# Changing an antibody against a Chloroflexota cupin

The target is a Cupin type-2 domain-containing protein from Chloroflexota.

Target (residues written without a prefix): MEKFYFQKGTGNFEKVDAKAFHGGSGYINRERIFPNHNFPFHMNIWELEPGASEGMHKHNEPLHKFRELYYFLEGEGEVGLDNETIKVSKGDSVLINPETDRQIRNVGSDILKVMIIWGM

Starting antibody Fv (heavy chain H: and light chain L:, each numbered sequentially): VH: EVQLVESGGSVVQPGRALRLSCAASGIAINKGSTYWVRQAPGKGLEWLGVIFDSEGPTYYADSVKGRFTISRDNSKNTLYLQMNSLRIEDTAVYYCAKVVRDEKNPDIFDMVWGQGTTVTVSS VL: QSVLTQPRSVSGSPGQSVTISCTGTSSYLGEDNDVSWYQQHPGKAPKFMIYDNSKRPSGVPDRFSGSKSGNTASLIISGLQAEDEADYYCSSARGLDNVVFGGGTQLTVL

The predicted pose of the binder on its target:
């Protein structure tokens, strides 16, 4: 049994077309943290390019509903939440229930960086 | 119309490997979660594992963890089940099943199942 | 044996109602656990009948209904028809990675 696991943060982000993700726009650079490990939740670091959006979506599939936590690391942006929009910046967090429609949008001119944690 | 078609079932000896395919049409395979479920002769349904939507994590039932692997090829719109170290008790009909959202109301769900493919493990 | 317990068989006459139960621990059937129900005719793939305890997919008639109270989920079939004769399975999940089916219930329409 291993004592610990290490993942070096090298900035090797996968560039994702947001349209193919949840129907958003622009590009999202994504790093998955220990994606294949037996850890009880998932963590991603996202960098949304200026003008990028994730696309409105829910995480309410039968038997696989989950809550999602955003923690904003850099930049300024917006989170759409059903018919509401909130402004977010460094240090803000949002905890979202499965039935709530959501997306992240970078409405600024710099990279918007967010840590995304999800699971039960 | 969303359809799933399994293939690759055969008769194999214990200890061998086999790969099943689940070809999707009418929907992208990475849209929504997709399951593998099996049913041994005369027995009930057994969940084997899931691959989530575009985020891609997989989970497995304890009975197959370490032996079976779910993967997906989006360019072929196809899901795979790689089965290693097959045992006689793996004999079953294998189904893929996919959660789908209603086009007009995305909070209404349905599930599409393939017809199944039969795996027989015997010596 | 499954962690979800169903009766082996139930029966009813055409036009009557039957209830199929699904019981388990609070880890699988507590307040935070949703139940799905599946119908399977012989030689056929299962069909999705109920999800989120009580919701129906499009095309499933409203004589099929579901409920959950305490650690028991129920599938209620009213106005029984001959084609309702099938096996029925409940299903739930503990977390994202532990999905289970009940052992199944054979419904006979007499």
């Amino acid at each position: 049994m291993e004592k610990f696991y290490f993942q070096k943060g090298t900035g090797n982000f996968e560039k994702v077309d947001a349209k193919a993700f949840h129907g958003g726009s622009g590009y999202i650079n994504r790093e998955r943290i220990f994606p294949n490990h037996n850890f009880p939740f998932h963590m991603n670091i996202w960098e949304l390019e200026p003008g990028a959006s994730e696309g409105m979506h829910k995480h309410n599939e039968p038997l696989h509903k989950f809550r999602e936590l955003y923690y904003f690391l850099e930049g300024e942006g917006e989170v759409g939440l059903d018919n509401e929009t909130i402004k977010v910046s460094k240090g803000d967090s949002v905890l979202i229930n499965p039935e709530t429609d959501r997306q992240i949008r970078n409405v600024g001119s710099d990279i918007l960086k967010v840590m995304i944690i999800w699971g039960m | 119309e969303v359809q799933l078609v399994e293939s690759g079932g055969s008769v194999v000896q214990p200890g061998r490997a086999l790969r099943l395919s689940c070809a999707a049409s009418g929907i992208a395979i990475n849209k929504g979660s997709t399951y593998w479920v099996r049913q041994a002769p005369g027995k009930g349904l057994e969940w084997l594992g899931v691959i989530f939507d575009s985020e891609g994590p997989t989970y497995y039932a304890d009975s197959v963890k370490g032996r079976f692997t779910i993967s997906r090829d989006n360019s072929k719109n196809t899901l795979y089940l790689q089965m290693n170290s097959l045992r006689i008790e793996d004999t079953a009909v294998y189904y893929c099943a996919k959660v789908v959202r209603d086009e007009k109301n995305p909070d209404i769900f349905d599930m599409v199942w393939g017809q199944g493919t039969t795996v027989t493990v015997s010596s | 044996q499954s962690v979800l317990t169903q009766p082996r068989s139930v029966s009813g006459s055409p036009g009557q109602s039957v209830t199929i139960s699904c019981t388990g621990t609070s880890s699988y059937l507590g307040e935070d656990n949703d139940v799905s129900w599946y119908q399977q005719h012989p030689g056929k793939a299962p069909k999705f009948m109920i999800y989120d305890n009580s919701k129906r997919p499009s095309g499933v008639p409203d004589r099929f209904s579901g409920s959950k109270s305490g650690n028991t989920a129920s599938l209620i079939i009213s106005g029984l028809q001959a084609e309702d004769e099938a096996d029925y399975y409940c299903s739930s999940a503990r977390g994202l990675d532990n999905v289970v089916f009940g052992g199944g219930t054979q419904l006979t329409v007499l």

All structures and shifts in binding described here are computational predictions, with no measurement to confirm them.

## Step 1: H:E55G/H:P57Y

With H:E55G/H:P57Y in CDR-H2, computed binding holds steady, and the starting sequence remains the parent. Glycine removes a charge near the target's acidic E68 and keeps the backbone hydrogen bond to R32. Tyrosine retains proline's contacts with H42 and W118, reaches P35 and hydrogen-bonds to N44, without net benefit.

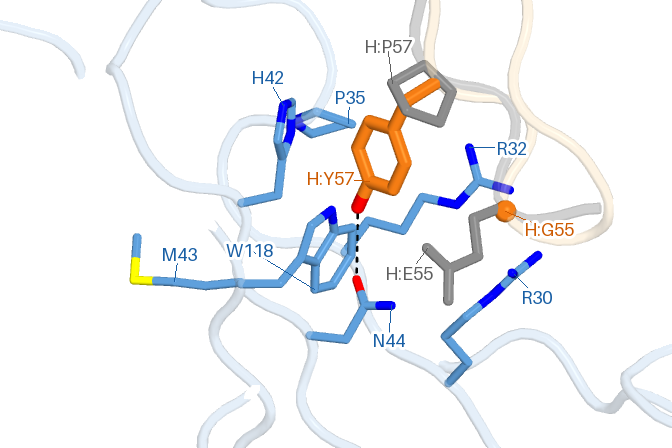
H:E55G/H:P57Y near R32, H42, N44 and W118, with old side chains gray, new ones orange and target residues blue. The close-ups each come from a single predicted structure, whose polar contacts are dashed; the text counts only contacts that most of the models share.

## Step 2: L:S36D

L:S36D in CDR-L1 makes computed binding go up and enters the parent sequence. Serine only grazes P62 and L63, whereas aspartate rests against L63, which L:A93 releases. The new charge forms no salt bridge, so the contacts leave the gain largely unexplained.

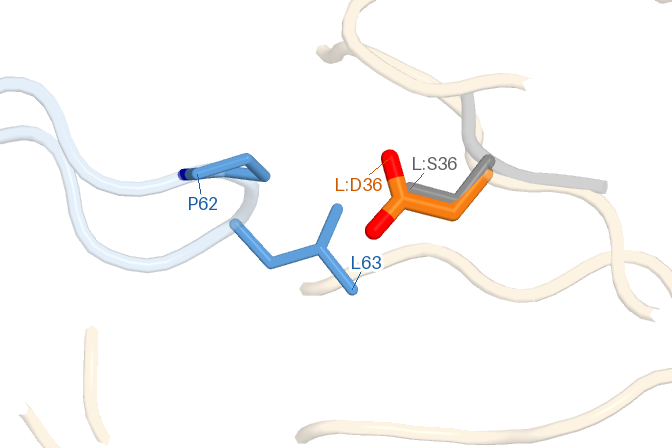
L:S36D beside P62 and L63.

## Step 3: H:Y35R/H:Y59R

H:Y35R/H:Y59R, in CDR-H1 and CDR-H2, leaves computed binding about level and is not kept. H:R35 trades tyrosine's hydrogen bond and packing with H64 for a salt bridge to E61. H:R59 loses the hydrogen bond to H42, while H:E55 gains bonds to H57 and H59. Gains and losses may cancel.

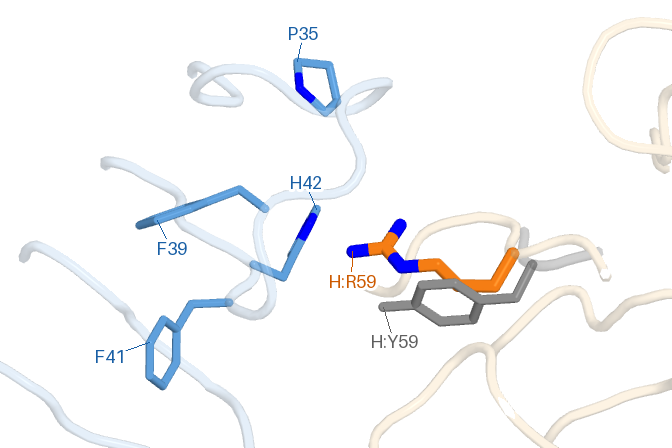
H:Y59R near P35, F39, F41 and H42.

## Step 4: H:V99D/L:G95Y

After H:V99D/L:G95Y, in CDR-H3 and CDR-L3, computed binding goes down sharply, and the pair is dropped. The complex cannot be modelled reliably, so the new contacts are unknown. Aspartate might repel E61, which valine lay against, or tyrosine might crowd L63 and M120, which glycine only brushed.

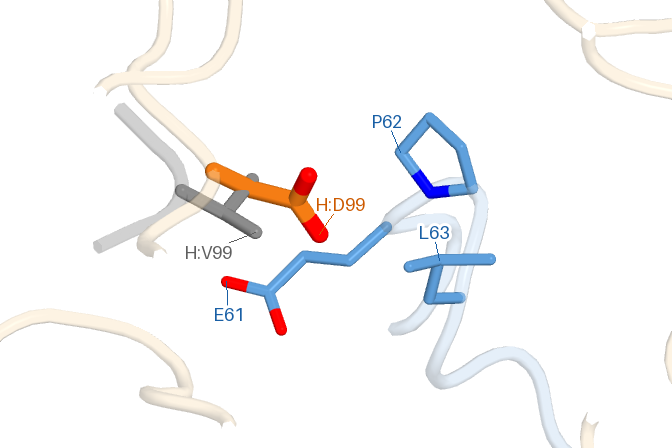
H:V99D with E61, P62 and L63.

## Step 5: H:E55Y

H:E55Y alone produces no clear shift in computed binding, so the parent sequence stands. Glutamate here touches F21 and forms a salt bridge with R30. Tyrosine lies against V16 and F21 and bonds to R30 through its backbone, apparently an even exchange of charge pairing for nonpolar contact.

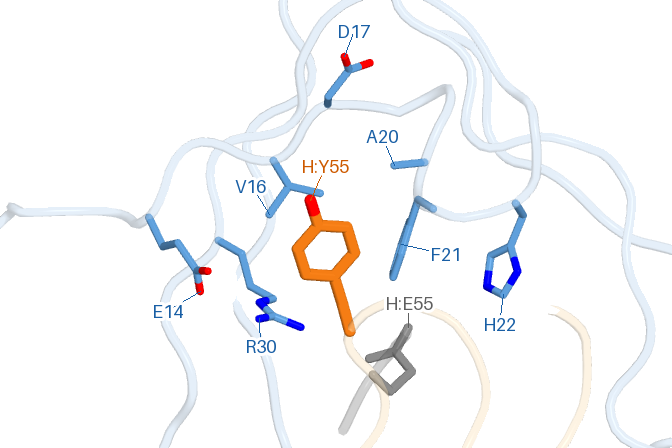
H:E55Y near V16, F21 and R30.

## Step 6: H:P57D/L:G95A

With H:P57D/L:G95A, computed binding goes up, and both changes are carried forward. Where proline touched H42, aspartate forms a salt bridge with R32 and meets W118. H:Y59 moves its hydrogen bond from H42 to W118, and H:Y35 gains one to the P62 backbone. L:A95 only skims M120, making the salt bridge a plausible but unisolated cause.

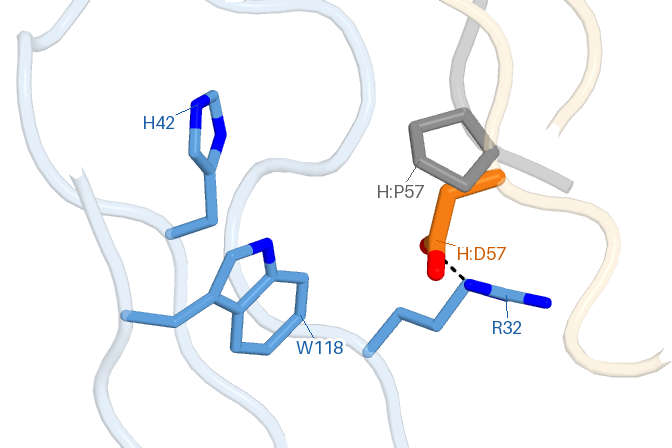
H:P57D with R32, H42 and W118.

## Step 7: H:D57Y/L:D36S

H:D57Y/L:D36S sends computed binding far down and is discarded. Tyrosine spreads over R32, P35, H42 and W118 and bonds to N44, but cannot form the salt bridge. Serine loosens the contact with L63. Both changes remove residues from earlier gains, and the broader aromatic contact does not compensate.

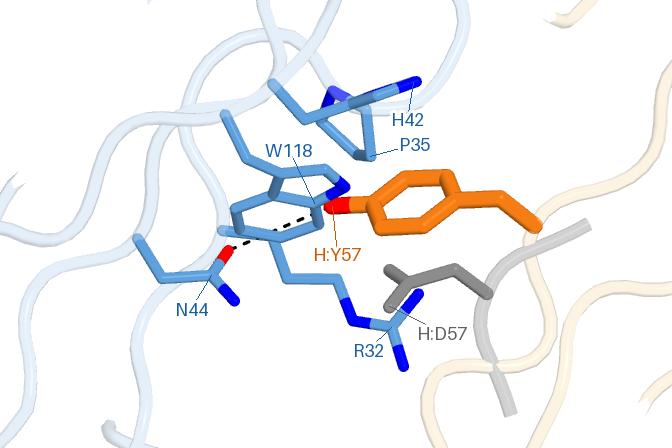
H:D57Y among R32, P35, H42, N44 and W118.

## Step 8: H:R101S/H:F109D

For H:R101S/H:F109D in CDR-H3, computed binding goes down steeply, and the parent sequence is retained. Serine loses arginine's hydrogen bond to N60. Phenylalanine covered N60, E61 and P62, but aspartate touches only P62 and brings negative charge toward an acidic loop. H:D107 also loses K58 and N60, suggesting that the grip on this loop loosens.

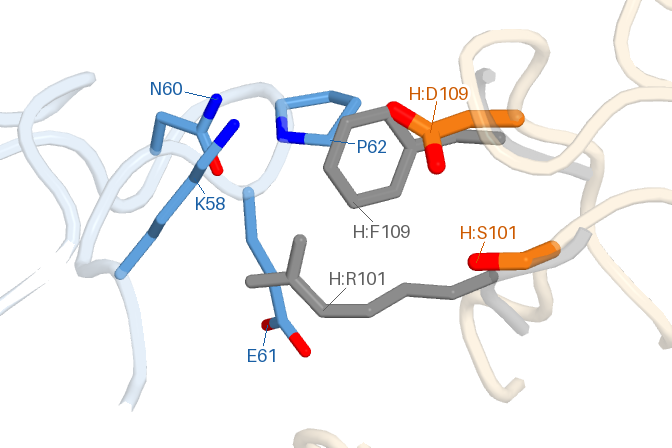
H:R101S/H:F109D by K58, N60, E61 and P62.

## Step 9: H:S54V/L:A93L

H:S54V/L:A93L, in CDR-H2 and CDR-L3, takes computed binding a long way down and is set aside. Valine touches F21 and H22 but lacks the hydroxyl that bonded to both. Leucine meets M120 instead of L63, and H:Y35 loses its hold on P62 and H64. Either lost hydrogen bonds or added bulk could be responsible.

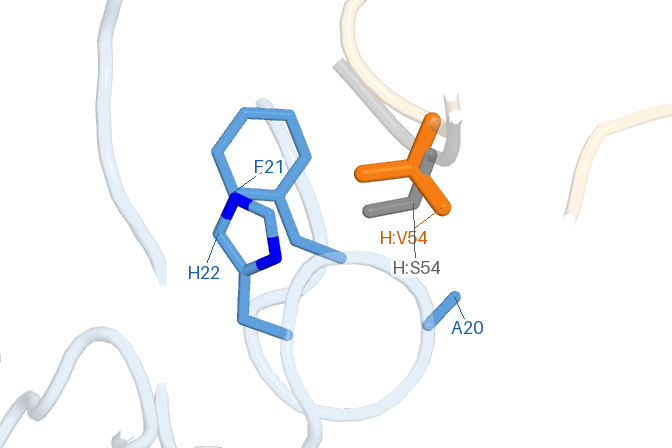
H:S54V beside A20, F21 and H22.

## Step 10: H:Y59W/L:S92H

Under H:Y59W/L:S92H, computed binding goes down heavily, so neither change stays. Tryptophan keeps contact with H42 and hydrogen-bonds there instead of to W118. In CDR-L3, histidine loses serine's faint contact with L63. Bonds from H:Y35 to P62 and L:L96 to H64 vanish too, perhaps because the larger rings shift the fit.

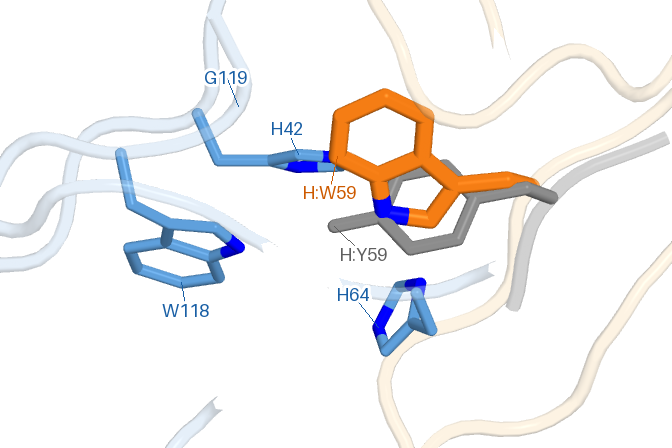
H:Y59W near H42, H64 and W118.

## Step 11: H:G32Y/H:S54N

With H:G32Y/H:S54N, computed binding goes down, and the parent sequence is unchanged. In CDR-H1, tyrosine is as marginal to E61 as glycine was. Asparagine, though polar, fails to reproduce serine's hydrogen bonds to F21 and H22, hinting that size and geometry matter there.

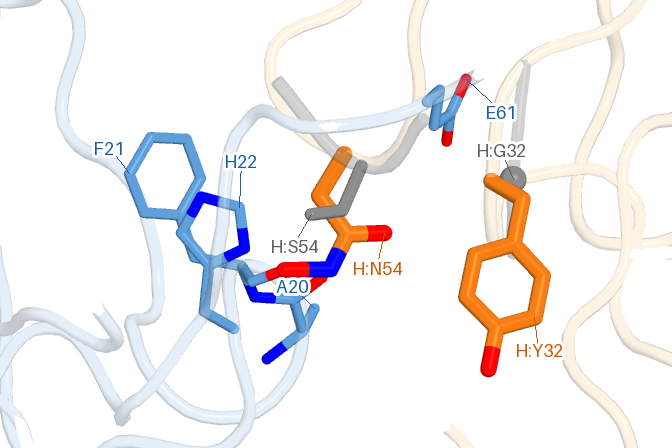
H:G32Y/H:S54N with F21, H22 and E61.

## Step 12: H:V99L

H:V99L leaves computed binding essentially where it was and is not adopted. Leucine keeps valine's contact with E61 and extends to P62, while L:L96 loses its backbone bond to H64. The position seems to tolerate a somewhat larger nonpolar residue.

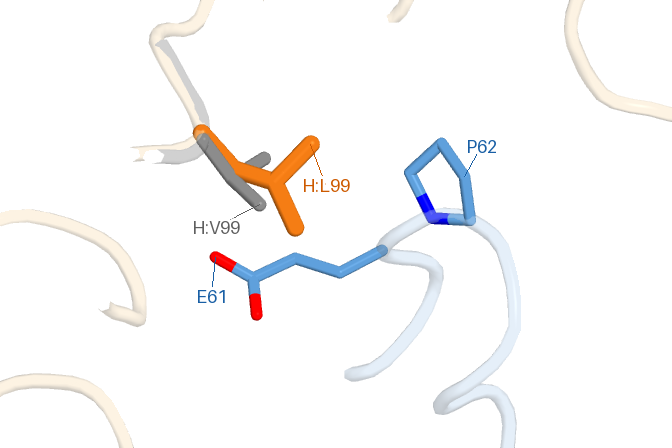
H:V99L against E61 and P62.

## Step 13: L:D52P

L:D52P in CDR-L2 makes computed binding go down and is left behind. Aspartate's salt bridge to K65 disappears, and proline finds no lasting contact. H:D107 also releases K58 and N60, so the cost may combine lost charge pairing with a wider shift.

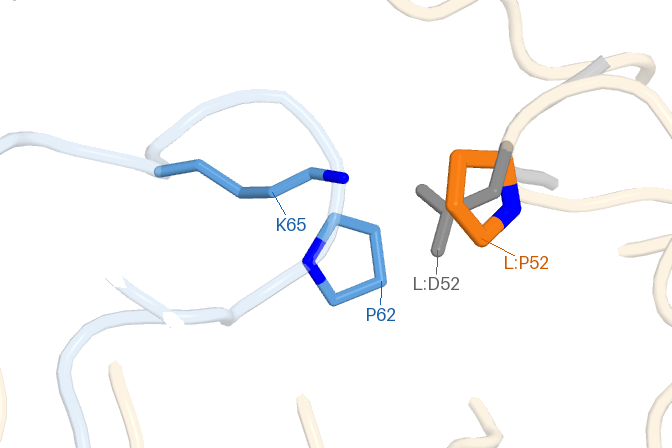
L:D52P near P62 and K65.

## Step 14: H:Y59H/L:A93I

Following H:Y59H/L:A93I, computed binding goes down by a wide margin, and the pair is dropped. The shorter histidine scarcely reaches H42 and loses the bond to W118. Isoleucine still meets L63, but H:Y35 loses P62 and H64, as in step 9. Bulk at L:93 may displace that tyrosine.

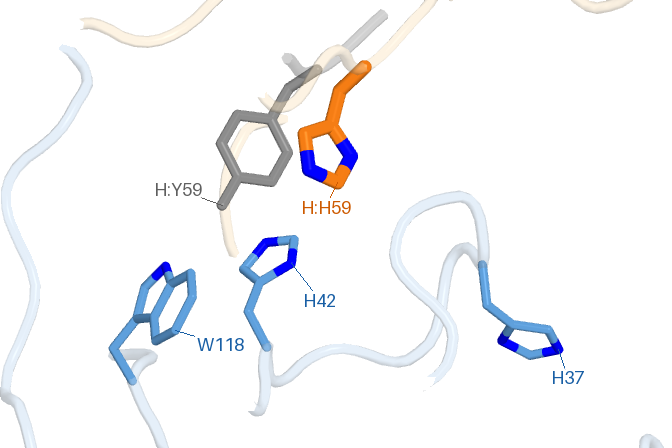
H:Y59H with H37, H42 and W118.

## Step 15: H:D57P/L:A95S

With H:D57P/L:A95S, computed binding goes down, and the parent sequence stays. Proline touches H42 and W118 but forfeits the R32 salt bridge. Serine, like alanine, only brushes M120. This supports a role for H:D57, though again two positions change together.

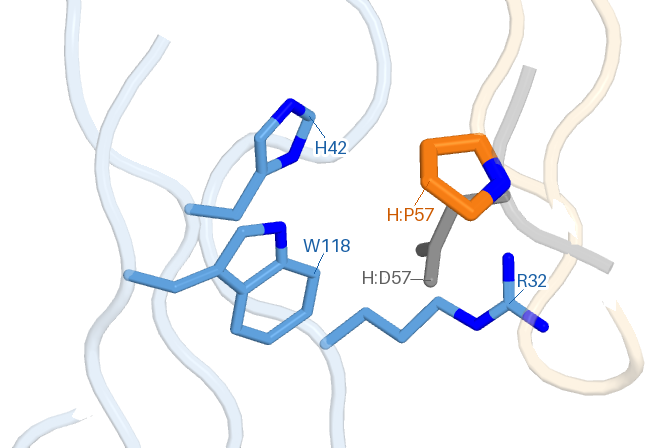
H:D57P beside R32, H42 and W118.

## Step 16: H:F52M/H:E55Y

For H:F52M/H:E55Y in CDR-H2, computed binding goes up, and both changes are kept. Methionine retains phenylalanine's contact with H64 but gives up F66, and framework H:W47 now reaches H64.

Glutamate already touched F21 and H22 but sat near the acidic E54. Tyrosine removes that likely repulsion, extends to W46, H57 and H59, and hydrogen-bonds to H22, E54 and H57. Since H:E55Y was neutral in step 5, any benefit from it may depend on H:M52 or the changes from step 6.

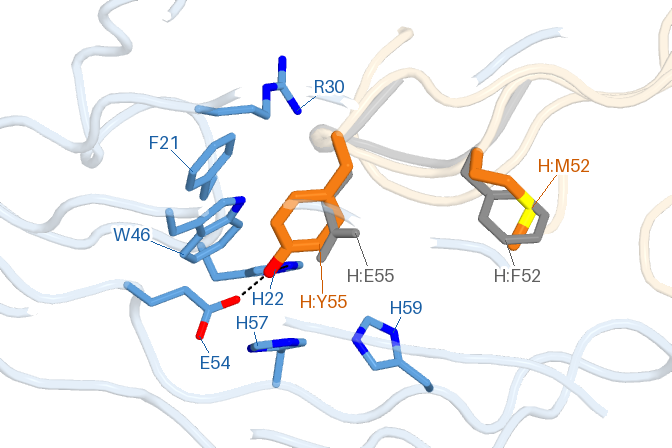
H:F52M/H:E55Y with F21, H22, W46, E54, H57 and H59.

## What the predictions favor

The best design carries H:F52M/H:E55Y/H:P57D/L:S36D/L:G95A. Its computed binding is far above that of the start, and its interface is modelled with confidence.

Final sequence: VH: EVQLVESGGSVVQPGRALRLSCAASGIAINKGSTYWVRQAPGKGLEWLGVIMDSYGDTYYADSVKGRFTISRDNSKNTLYLQMNSLRIEDTAVYYCAKVVRDEKNPDIFDMVWGQGTTVTVSS VL: QSVLTQPRSVSGSPGQSVTISCTGTSSYLGEDNDVDWYQQHPGKAPKFMIYDNSKRPSGVPDRFSGSKSGNTASLIISGLQAEDEADYYCSSARALDNVVFGGGTQLTVL

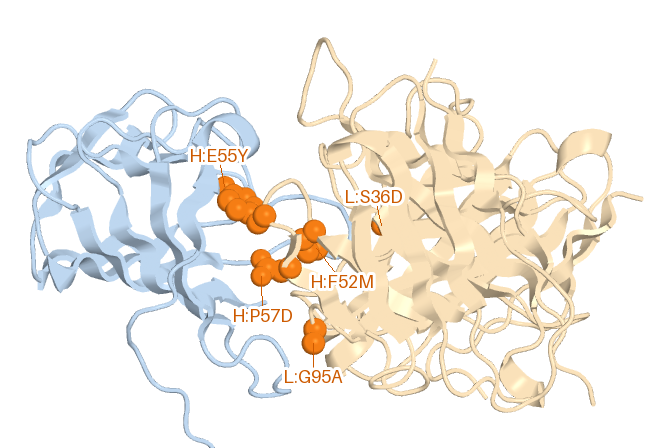
The final complex, with the target pale blue, the antibody pale orange and changed side chains as orange spheres.

The predictions favor a close hold on the target loop from K58 to F66. Aromatic and nonpolar residues cover it: H:F109, L:F48 and L:Y51 at P62, H:V99 at E61, and H:Y35, H:W47, H:V50, H:M52 and L:L96 at H64. H:R101 and H:S33 add hydrogen bonds to N60 and E61.

Basic target residues suit acidic partners, with H:D57 at R32, H:D107 at K58, and L:D34 and L:D52 at K65. Aspartate is also preferred to serine at L:36, beside L63. Near F21 and H22, the favored arrangement is a small hydroxyl at H:54 and tyrosine at H:55, together with H:M52. Tyrosine at H:59 spans H42 and W118.

The predictions argue against removing those salt bridges, placing acids at H:99 or H:109 near E61, replacing H:S54, or enlarging L:92 and L:93. Most of these cautions come from paired changes, so the blame on any single position remains an inference.